# A minibinder against an archaeal reverse transcriptase-like protein

The target was a reverse transcriptase-like protein from a Thermoplasmatota archaeon, possibly one domain of a larger chain. Its binding site comprised a helix, a nearby strand and adjoining loops.

Target sequence: MDNIILEADGAYRGKDGGVASYGYLVKKNTETVREDYNILLDERVTNNYAEYMAVIKGLKWIKDSDLEFGKIIVRSDSQLVVKQVNGEWSVNSDNLKDLHKEVKELIRYFEEKNKSVEIEHVGRENNVEADELSQQALEDHLLAKKLKGEDKKMCPECGEEMVVREGEYGKFWGCTGYPDCDHTEKYEED

Starting binder, 63 residues: VSAAFLRRARRRSLEGLDLLMSNLLTARQRRRMARFVRRFRSYRPPSGADLAELERMIAEVYQ

Predicted complex (target, then binder):
């Protein structure tokens, strides 16, 4: 009976209002058959919330898939998630109680279909692919936020917006009206 | 390239950034949008084909 591997990771950045992400991948016979990642939008996101959501998203996808298997091996680099799901640690956070219950319900779903689910802790160095997915979602979000937050600078020659560009001599302000407007200005980094 | 075209391109790029900050994109759509927005934000003016592609990506999200 084939095993499938679910590798899961959550990421969180608390600065500027907080943002979380998840990433997971599913492997069968050493072949990656699923990769997914996204931003998590919830008022009370935390690092632990994101770690739980990565496992939940992966298990839900497997539940809805047509994969044939006997066992799911869930890998997480979160000791908290692994120990709480395995019953070694109590779950005291209201935010995590609902997520923990959801993971246990998903495990029961598979067990009722004569499949087993095991969750194990792996070191971060052995969860790199899932980490890269969660980090990619977070990095894209933070870059988009930064780009939207940049000060608007208007070209004095044509009135179009100016943007920072890279040239032979370093960064400079270039007009978005280029090539019809070739106005530039010095860029001073702080 | 006209000023109107560049303003439209900027508006669509900002919409792309809003989508990247949301959870509305699938992983495939997110990868495609992130690569496109970075390319579109480079110092080179976008083509009409680039803008049309960006507009198709945005429209696909709302289908």
């Amino acid at each position: 009976m084939d095993n499938i591997i679910l590798e899961a990771d959550g990421a969180y950045r608390g600065k500027d209002g907080g943002v979380a992400s998840y990433g997971y991948l599913v492997k069968k016979n050493t072949e990656t058959v699923r990769e997914d990642y996204n931003i998590l939008l919830d008022e009370r996101v935390t690092n632990n919330y994101a770690e739980y959501m990565a496992v939940i998203k992966g298990l839900k996808w497997i539940k809805d898939s047509d994969l044939e298997f006997g066992k799911i091996i869930v890998r997480s680099d979160s000791q908290l998630v692994v120990k709480q799901v395995n019953g070694e640690w109590s779950v005291n956070s209201d935010n995590l109680k609902d997520l923990h219950k959801e993971v246990k319900e998903l495990i029961r779903y598979f067990e009722e279909k004569n499949k087993s689910v095991e969750i194990e802790h792996v070191g971060r160095e052995n969860n790199v692919e899932a980490d890269e997915l969660s980090q990619q979602a977070l990095e894209d979000h933070l870059l988009a936020k930064k780009l939207k937050g940049e000060d608007k600078k208007m070209c004095p020659e044509c009135g179009e917006e100016m943007v920072v560009r890279e040239g032979e001599y370093g960064k400079f302000w270039g007009c978005t009206g280029y090539p019809d407007c070739d106005h530039t200005e010095k860029y001073e980094e702080d | 390239v006209s000023a109107a075209f560049l303003r439209r391109a900027r508006r669509r790029s900002l919409e792309g950034l809003d989508l990247l900050m949301s959870n509305l994109l699938t992983a495939r759509q997110r990868r495609r949008m992130a690569r496109f927005v970075r390319r579109f934000r480079s110092y080179r003016p976008p083509s009409g084909a680039d803008l049309a592609e960006l507009e198709r990506m945005i429209a696909e999200v709302y289908q």

All structures and binding effects described here were predicted, and none were measured. A script chose the substitutions, and each variant was compared with its parent, the best design up to that point.

## The central helix contacts and the strand

Variant 1 carried L20H in the binder's first helix, where Leu20 grazed target Ile39, His141 and Ala144. It was less likely to bind, by the model, and had no reliable pose. A polar ring may have suited this partly nonpolar spot less well than leucine.

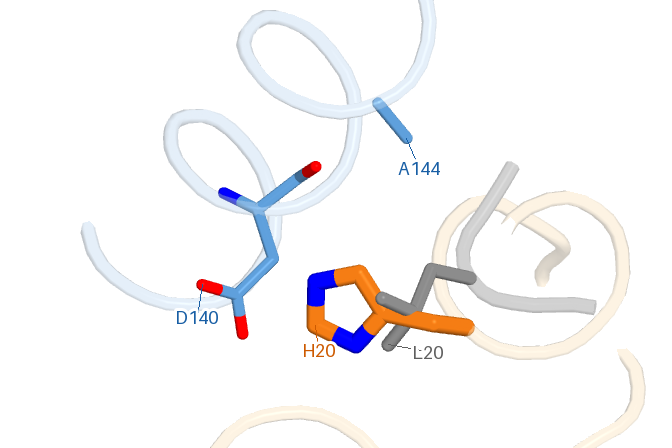
L20H overlaid on the parent's pose near target Asp140 and Ala144, with the old side chain gray, the new one orange and target residues blue. Dashes in these pictures mark polar contacts in a single prediction; only those that persist from model to model count as bonds in the text.

Variant 2 combined L6N, R30I and A34R. Binder Arg30, in the second helix, had lain against target Tyr37 and hydrogen-bonded to Asn38, while binder Leu6 and Ala34 brushed target Thr176 and Asp140, respectively. The modelled interface deteriorated, leaving the placement uncertain. Isoleucine cannot make arginine's side-chain hydrogen bonds, though the other substitutions could also have contributed.

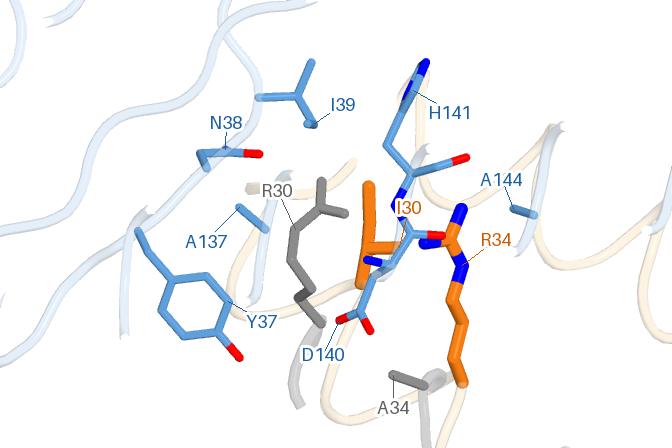
R30I and A34R on the parent's pose, near target Tyr37, Asn38 and Asp140.

In variant 3, R31H replaced a second-helix arginine that rested on target Tyr37. Predicted binding stayed about the same, and the parent was retained. His31 only skimmed the tyrosine, but binder Leu20 and Ala34 settled against target Ala144 and Asp140, perhaps compensating.

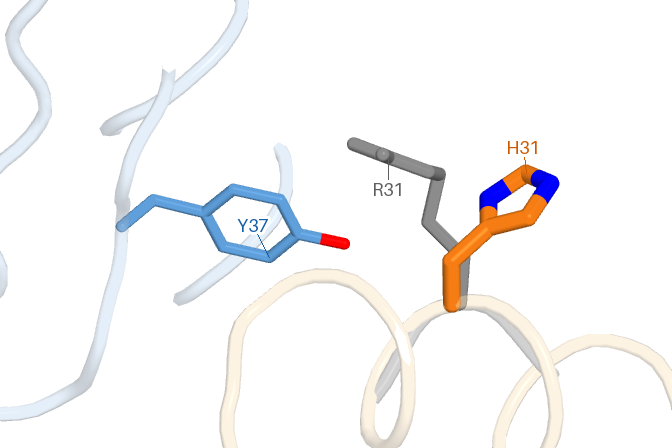
R31H beside target Tyr37, with the parent overlaid on the new pose.

Variant 4 introduced N23A and L25F into the loop between the first two helices. Both original residues made backbone hydrogen bonds to target Asn38, and binder Asn23 also touched target Leu41. The model rated it less likely to bind and could not place it with confidence. Backbone bonds depend on loop shape, which either new side chain might have disturbed.

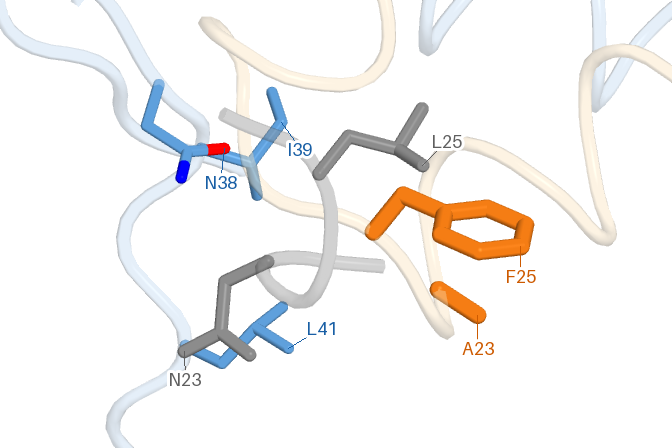
N23A and L25F on the parent's pose, near target Asn38, Ile39 and Leu41.

Variant 5 paired N23Q with R31W, altering the binder's contacts with target Asn38 and Leu41 in the first case and Tyr37 in the second. The modelled interface worsened, with no dependable pose. Glutamine keeps the amide but may favor a different turn, and tryptophan may have been too bulky. Their effects could not be separated.

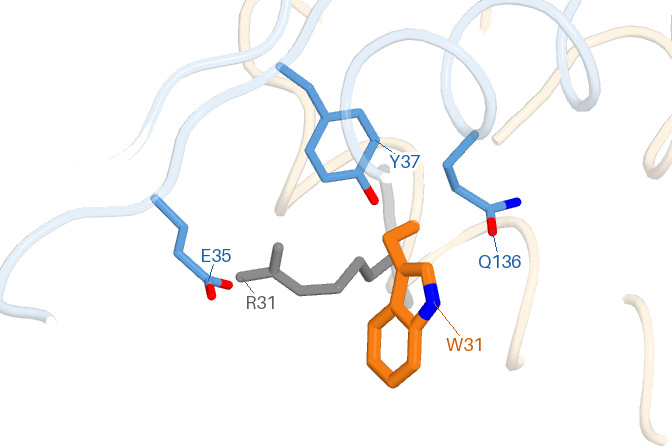
R31W on the parent's pose, near target Glu35, Tyr37 and Gln136.

Variant 6 brought together A3I, M21L and R30Q. Binder Ala3 had no lasting contact, and Arg30 engaged target Tyr37 and Asn38. Binder Met21 lay across target His141, Ala144 and Lys145, with a backbone hydrogen bond to His141. Binding became less likely, by the model, and no clear pose emerged. Branched leucine might have fitted less well than flexible methionine, or glutamine might have lacked arginine's reach.

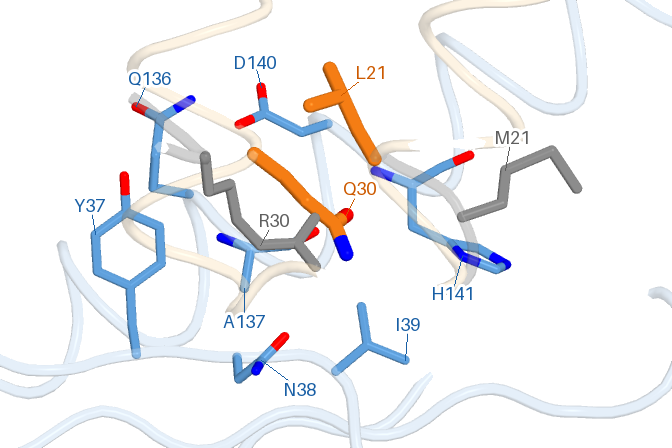
R30Q and M21L on the parent's pose, near target Tyr37, Asn38 and His141.

Variant 7 changed that same methionine alone, with M21N, at the contact with target His141, Ala144 and Lys145. The modelled interface deteriorated and the binder's position became uncertain. Short, polar asparagine probably could not cover the surface that methionine had.

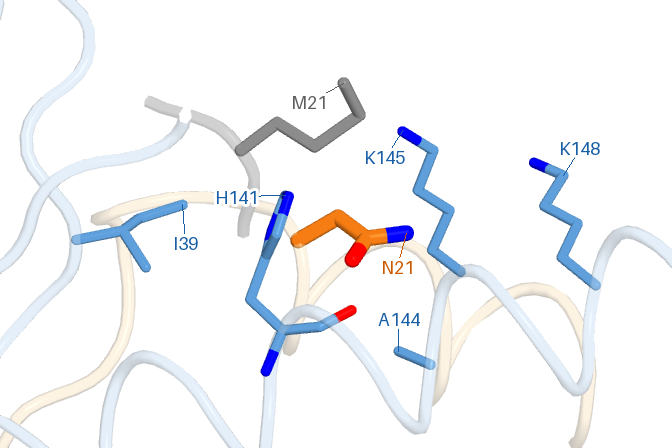
M21N beside target His141, Ala144 and Lys145.

Variant 8 contained L17W, M21W and Y43E. Binder Leu17 had nestled against target Ala144, Leu147 and Lys148, next to the Met21 patch, and binder Tyr43 had leaned on target Arg165. This design was less likely to bind, by the model, and lacked a trustworthy pose. Two tryptophans may have crowded the target helix, although losing the tyrosine could also have mattered.

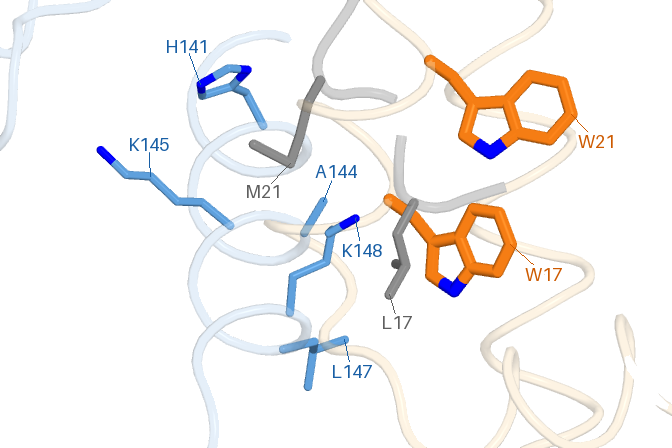
M21W and L17W on the parent's pose, near target His141, Ala144, Leu147 and Lys148.

## The flanks and the first helix

Variant 9 made S13Y, R44K and G48P. Binder Ser13 and Gly48 had no persistent target contacts, and Arg44, in the loop after the second helix, grazed target Arg165. The modelled interface improved, and this variant became the parent. Binder Tyr13 lightly touched target Leu147, binder Lys44 brushed target Glu166, and Pro48 remained out of contact. Such faint contacts did not explain the gain. Proline may have stiffened the start of the third helix, but no substitution was tested alone.

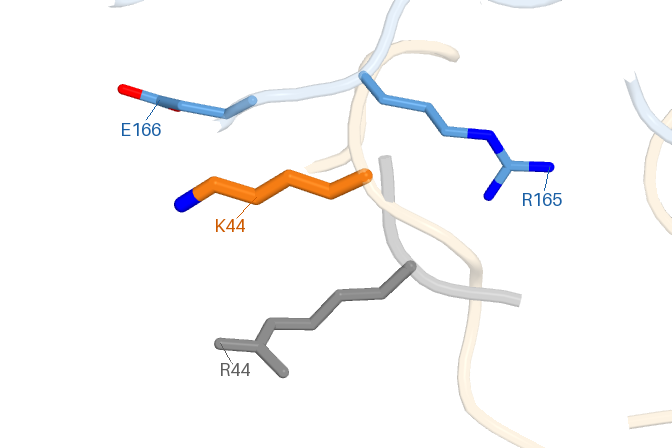
R44K near target Arg165 and Glu166.

Variant 10 altered the first helix with L14D, L17F and D18G. Binder Leu14 had rested on target Asp151, Leu17 on target Ala144, Leu147 and Lys148, and binder Asp18 had formed a salt bridge with that lysine. The model judged it far less likely to bind and found no convincing pose. Possible causes included repulsion from Asp151, crowding by phenylalanine, and a glycine that removed the salt bridge and could loosen the helix.

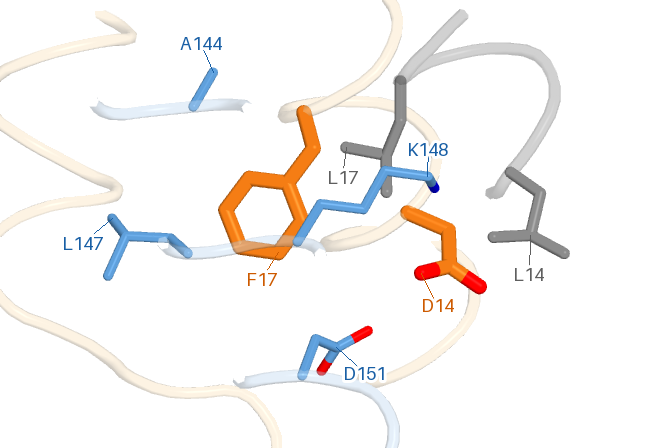
L17F and L14D beside target Ala144, Leu147, Lys148 and Asp151.

Variant 11 combined R7E and A27V. Binder Arg7 had no stable partner, while Ala27, early in the second helix, touched target Tyr37. Binding was more likely, by the model, so both substitutions were carried forward. Binder Glu7 formed a salt bridge with target Lys153, and binder Val27 covered target Asp36 as well as Tyr37. Elsewhere, binder Leu6 met target Pro156, and binder Arg41 lay on target Leu147 while pairing with Glu150. Charge matching and fuller packing were both plausible contributors.

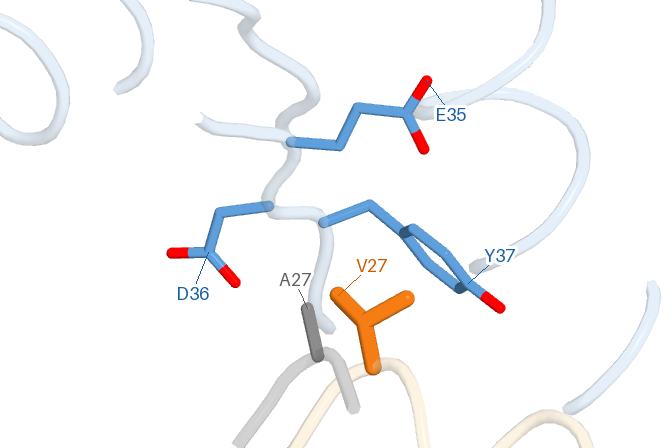
A27V beside target Glu35, Asp36 and Tyr37.

Variant 12 introduced A3R, E7Q and R41L. In the parent, binder Ala3 touched target Pro156, Glu7 paired with target Lys153, and Arg41 engaged target Leu147 and Glu150. The modelled interface deteriorated sharply. The binder shifted, its Arg3 and Gln7 found no regular partners, and its Leu6 left target Pro156. Binder Leu41 kept only the contact with target Leu147. Losing both salt bridges, along with the packing on the proline, probably unseated this flank.

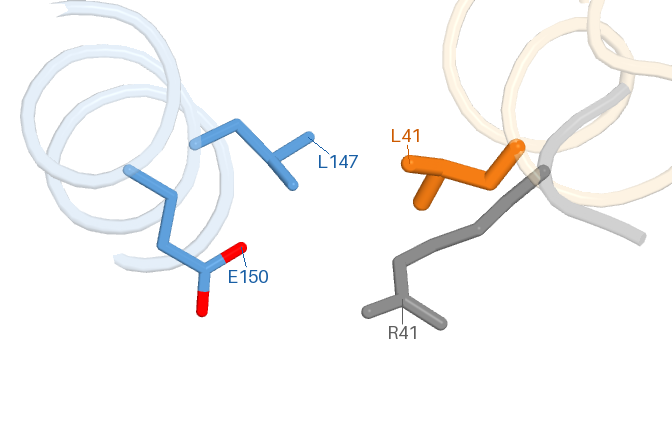
R41L near target Leu147 and Glu150.

Variant 13 carried L17W alone, replacing the leucine set against target Ala144, Leu147 and Lys148. By the model, it was much less likely to bind, and its placement was unreliable. Together with the earlier variants bearing tryptophan or phenylalanine here, this suggested too little room for a large ring.

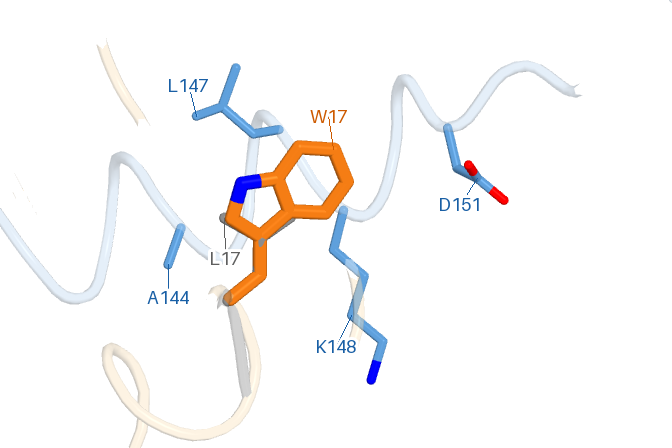
L17W on the parent's pose, near target Ala144, Leu147 and Lys148.

## The loop beside the strand

Variant 14 made L24R at a binder loop position with no sustained target contact. The modelled interface improved greatly, making this the new parent. Arg24 had no lasting partner either. Elsewhere, binder Val37 met target Leu147 and binder Ser42 hydrogen-bonded to target Asp151, though binder Glu7 came near the like-charged target Glu185. The benefit appeared indirect, perhaps because arginine suited an exposed loop better than leucine.

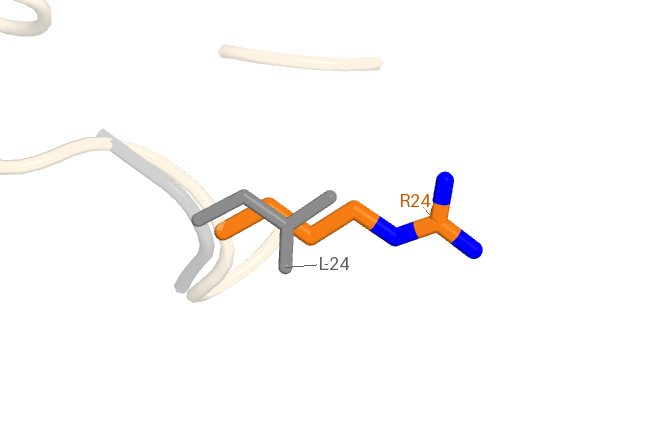
L24R, with no target residue close enough to be drawn.

Variant 15 paired L14F with N23H. Binder Leu14 had contacted target Asp151, while Asn23 touched target Leu41 and bonded through its backbone to Asn38. The design was far less likely to bind, by the model, and no credible pose remained. Either ring could have been responsible, through crowding or a change in loop shape.

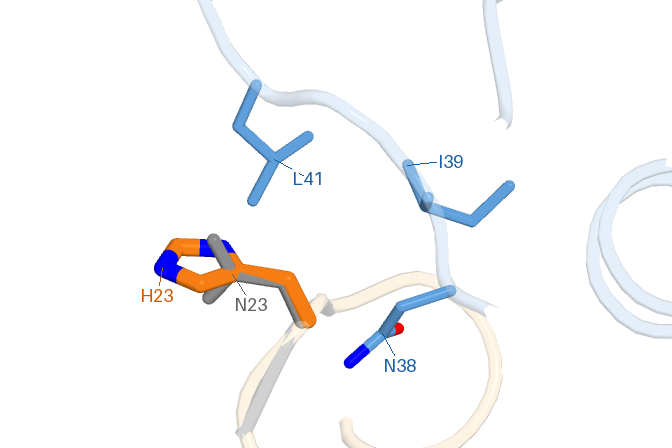
N23H on the parent's pose, near target Asn38, Ile39 and Leu41.

## The whole interface

The best design was variant 14, carrying R7E, S13Y, L24R, A27V, R44K and G48P. Its interface was confidently predicted, and it was far more likely to bind than the starting design, by the model.

Final sequence: VSAAFLERARRRYLEGLDLLMSNRLTVRQRRRMARFVRRFRSYKPPSPADLAELERMIAEVYQ

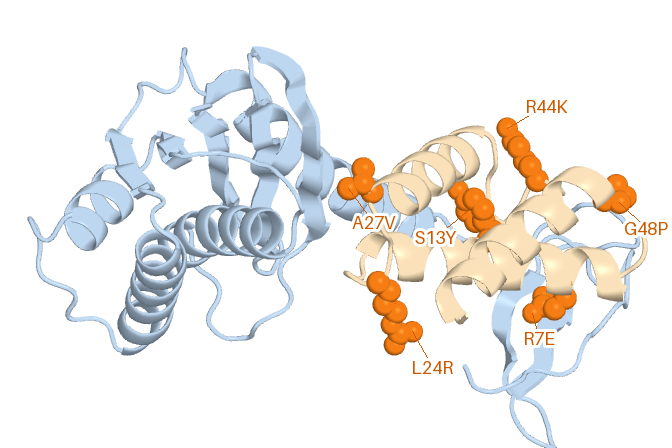
The final complex, with the target pale blue, the binder pale orange and the substituted side chains as orange spheres.

The predictions favored nonpolar side chains of moderate size against the target helix from His141 to Lys148, namely binder Leu17, Leu20 and Met21. Tryptophan at 17, histidine at 20 and asparagine at 21 were each unfavorable alone.

Along the target strand, they favored keeping the backbone bonds from binder Asn23 and Leu25 to target Asn38, with binder Val27 and Arg30 on target Tyr37. Replacements at 23, 25 and 30 fared poorly, though always alongside other changes. Position 31 tolerated histidine, and the neighboring loop did better with arginine than leucine at 24.

Around this core, the best model matched charges, pairing binder Glu7 with target Lys153, Asp18 with Lys148, Arg10 with Asp151, Arg11 with Asp190, Arg31 with Glu35 and Arg38 with Asp140. Overall, the predictions favored preserving such pairs and the loop's shape while avoiding large rings or polar groups at the nonpolar center.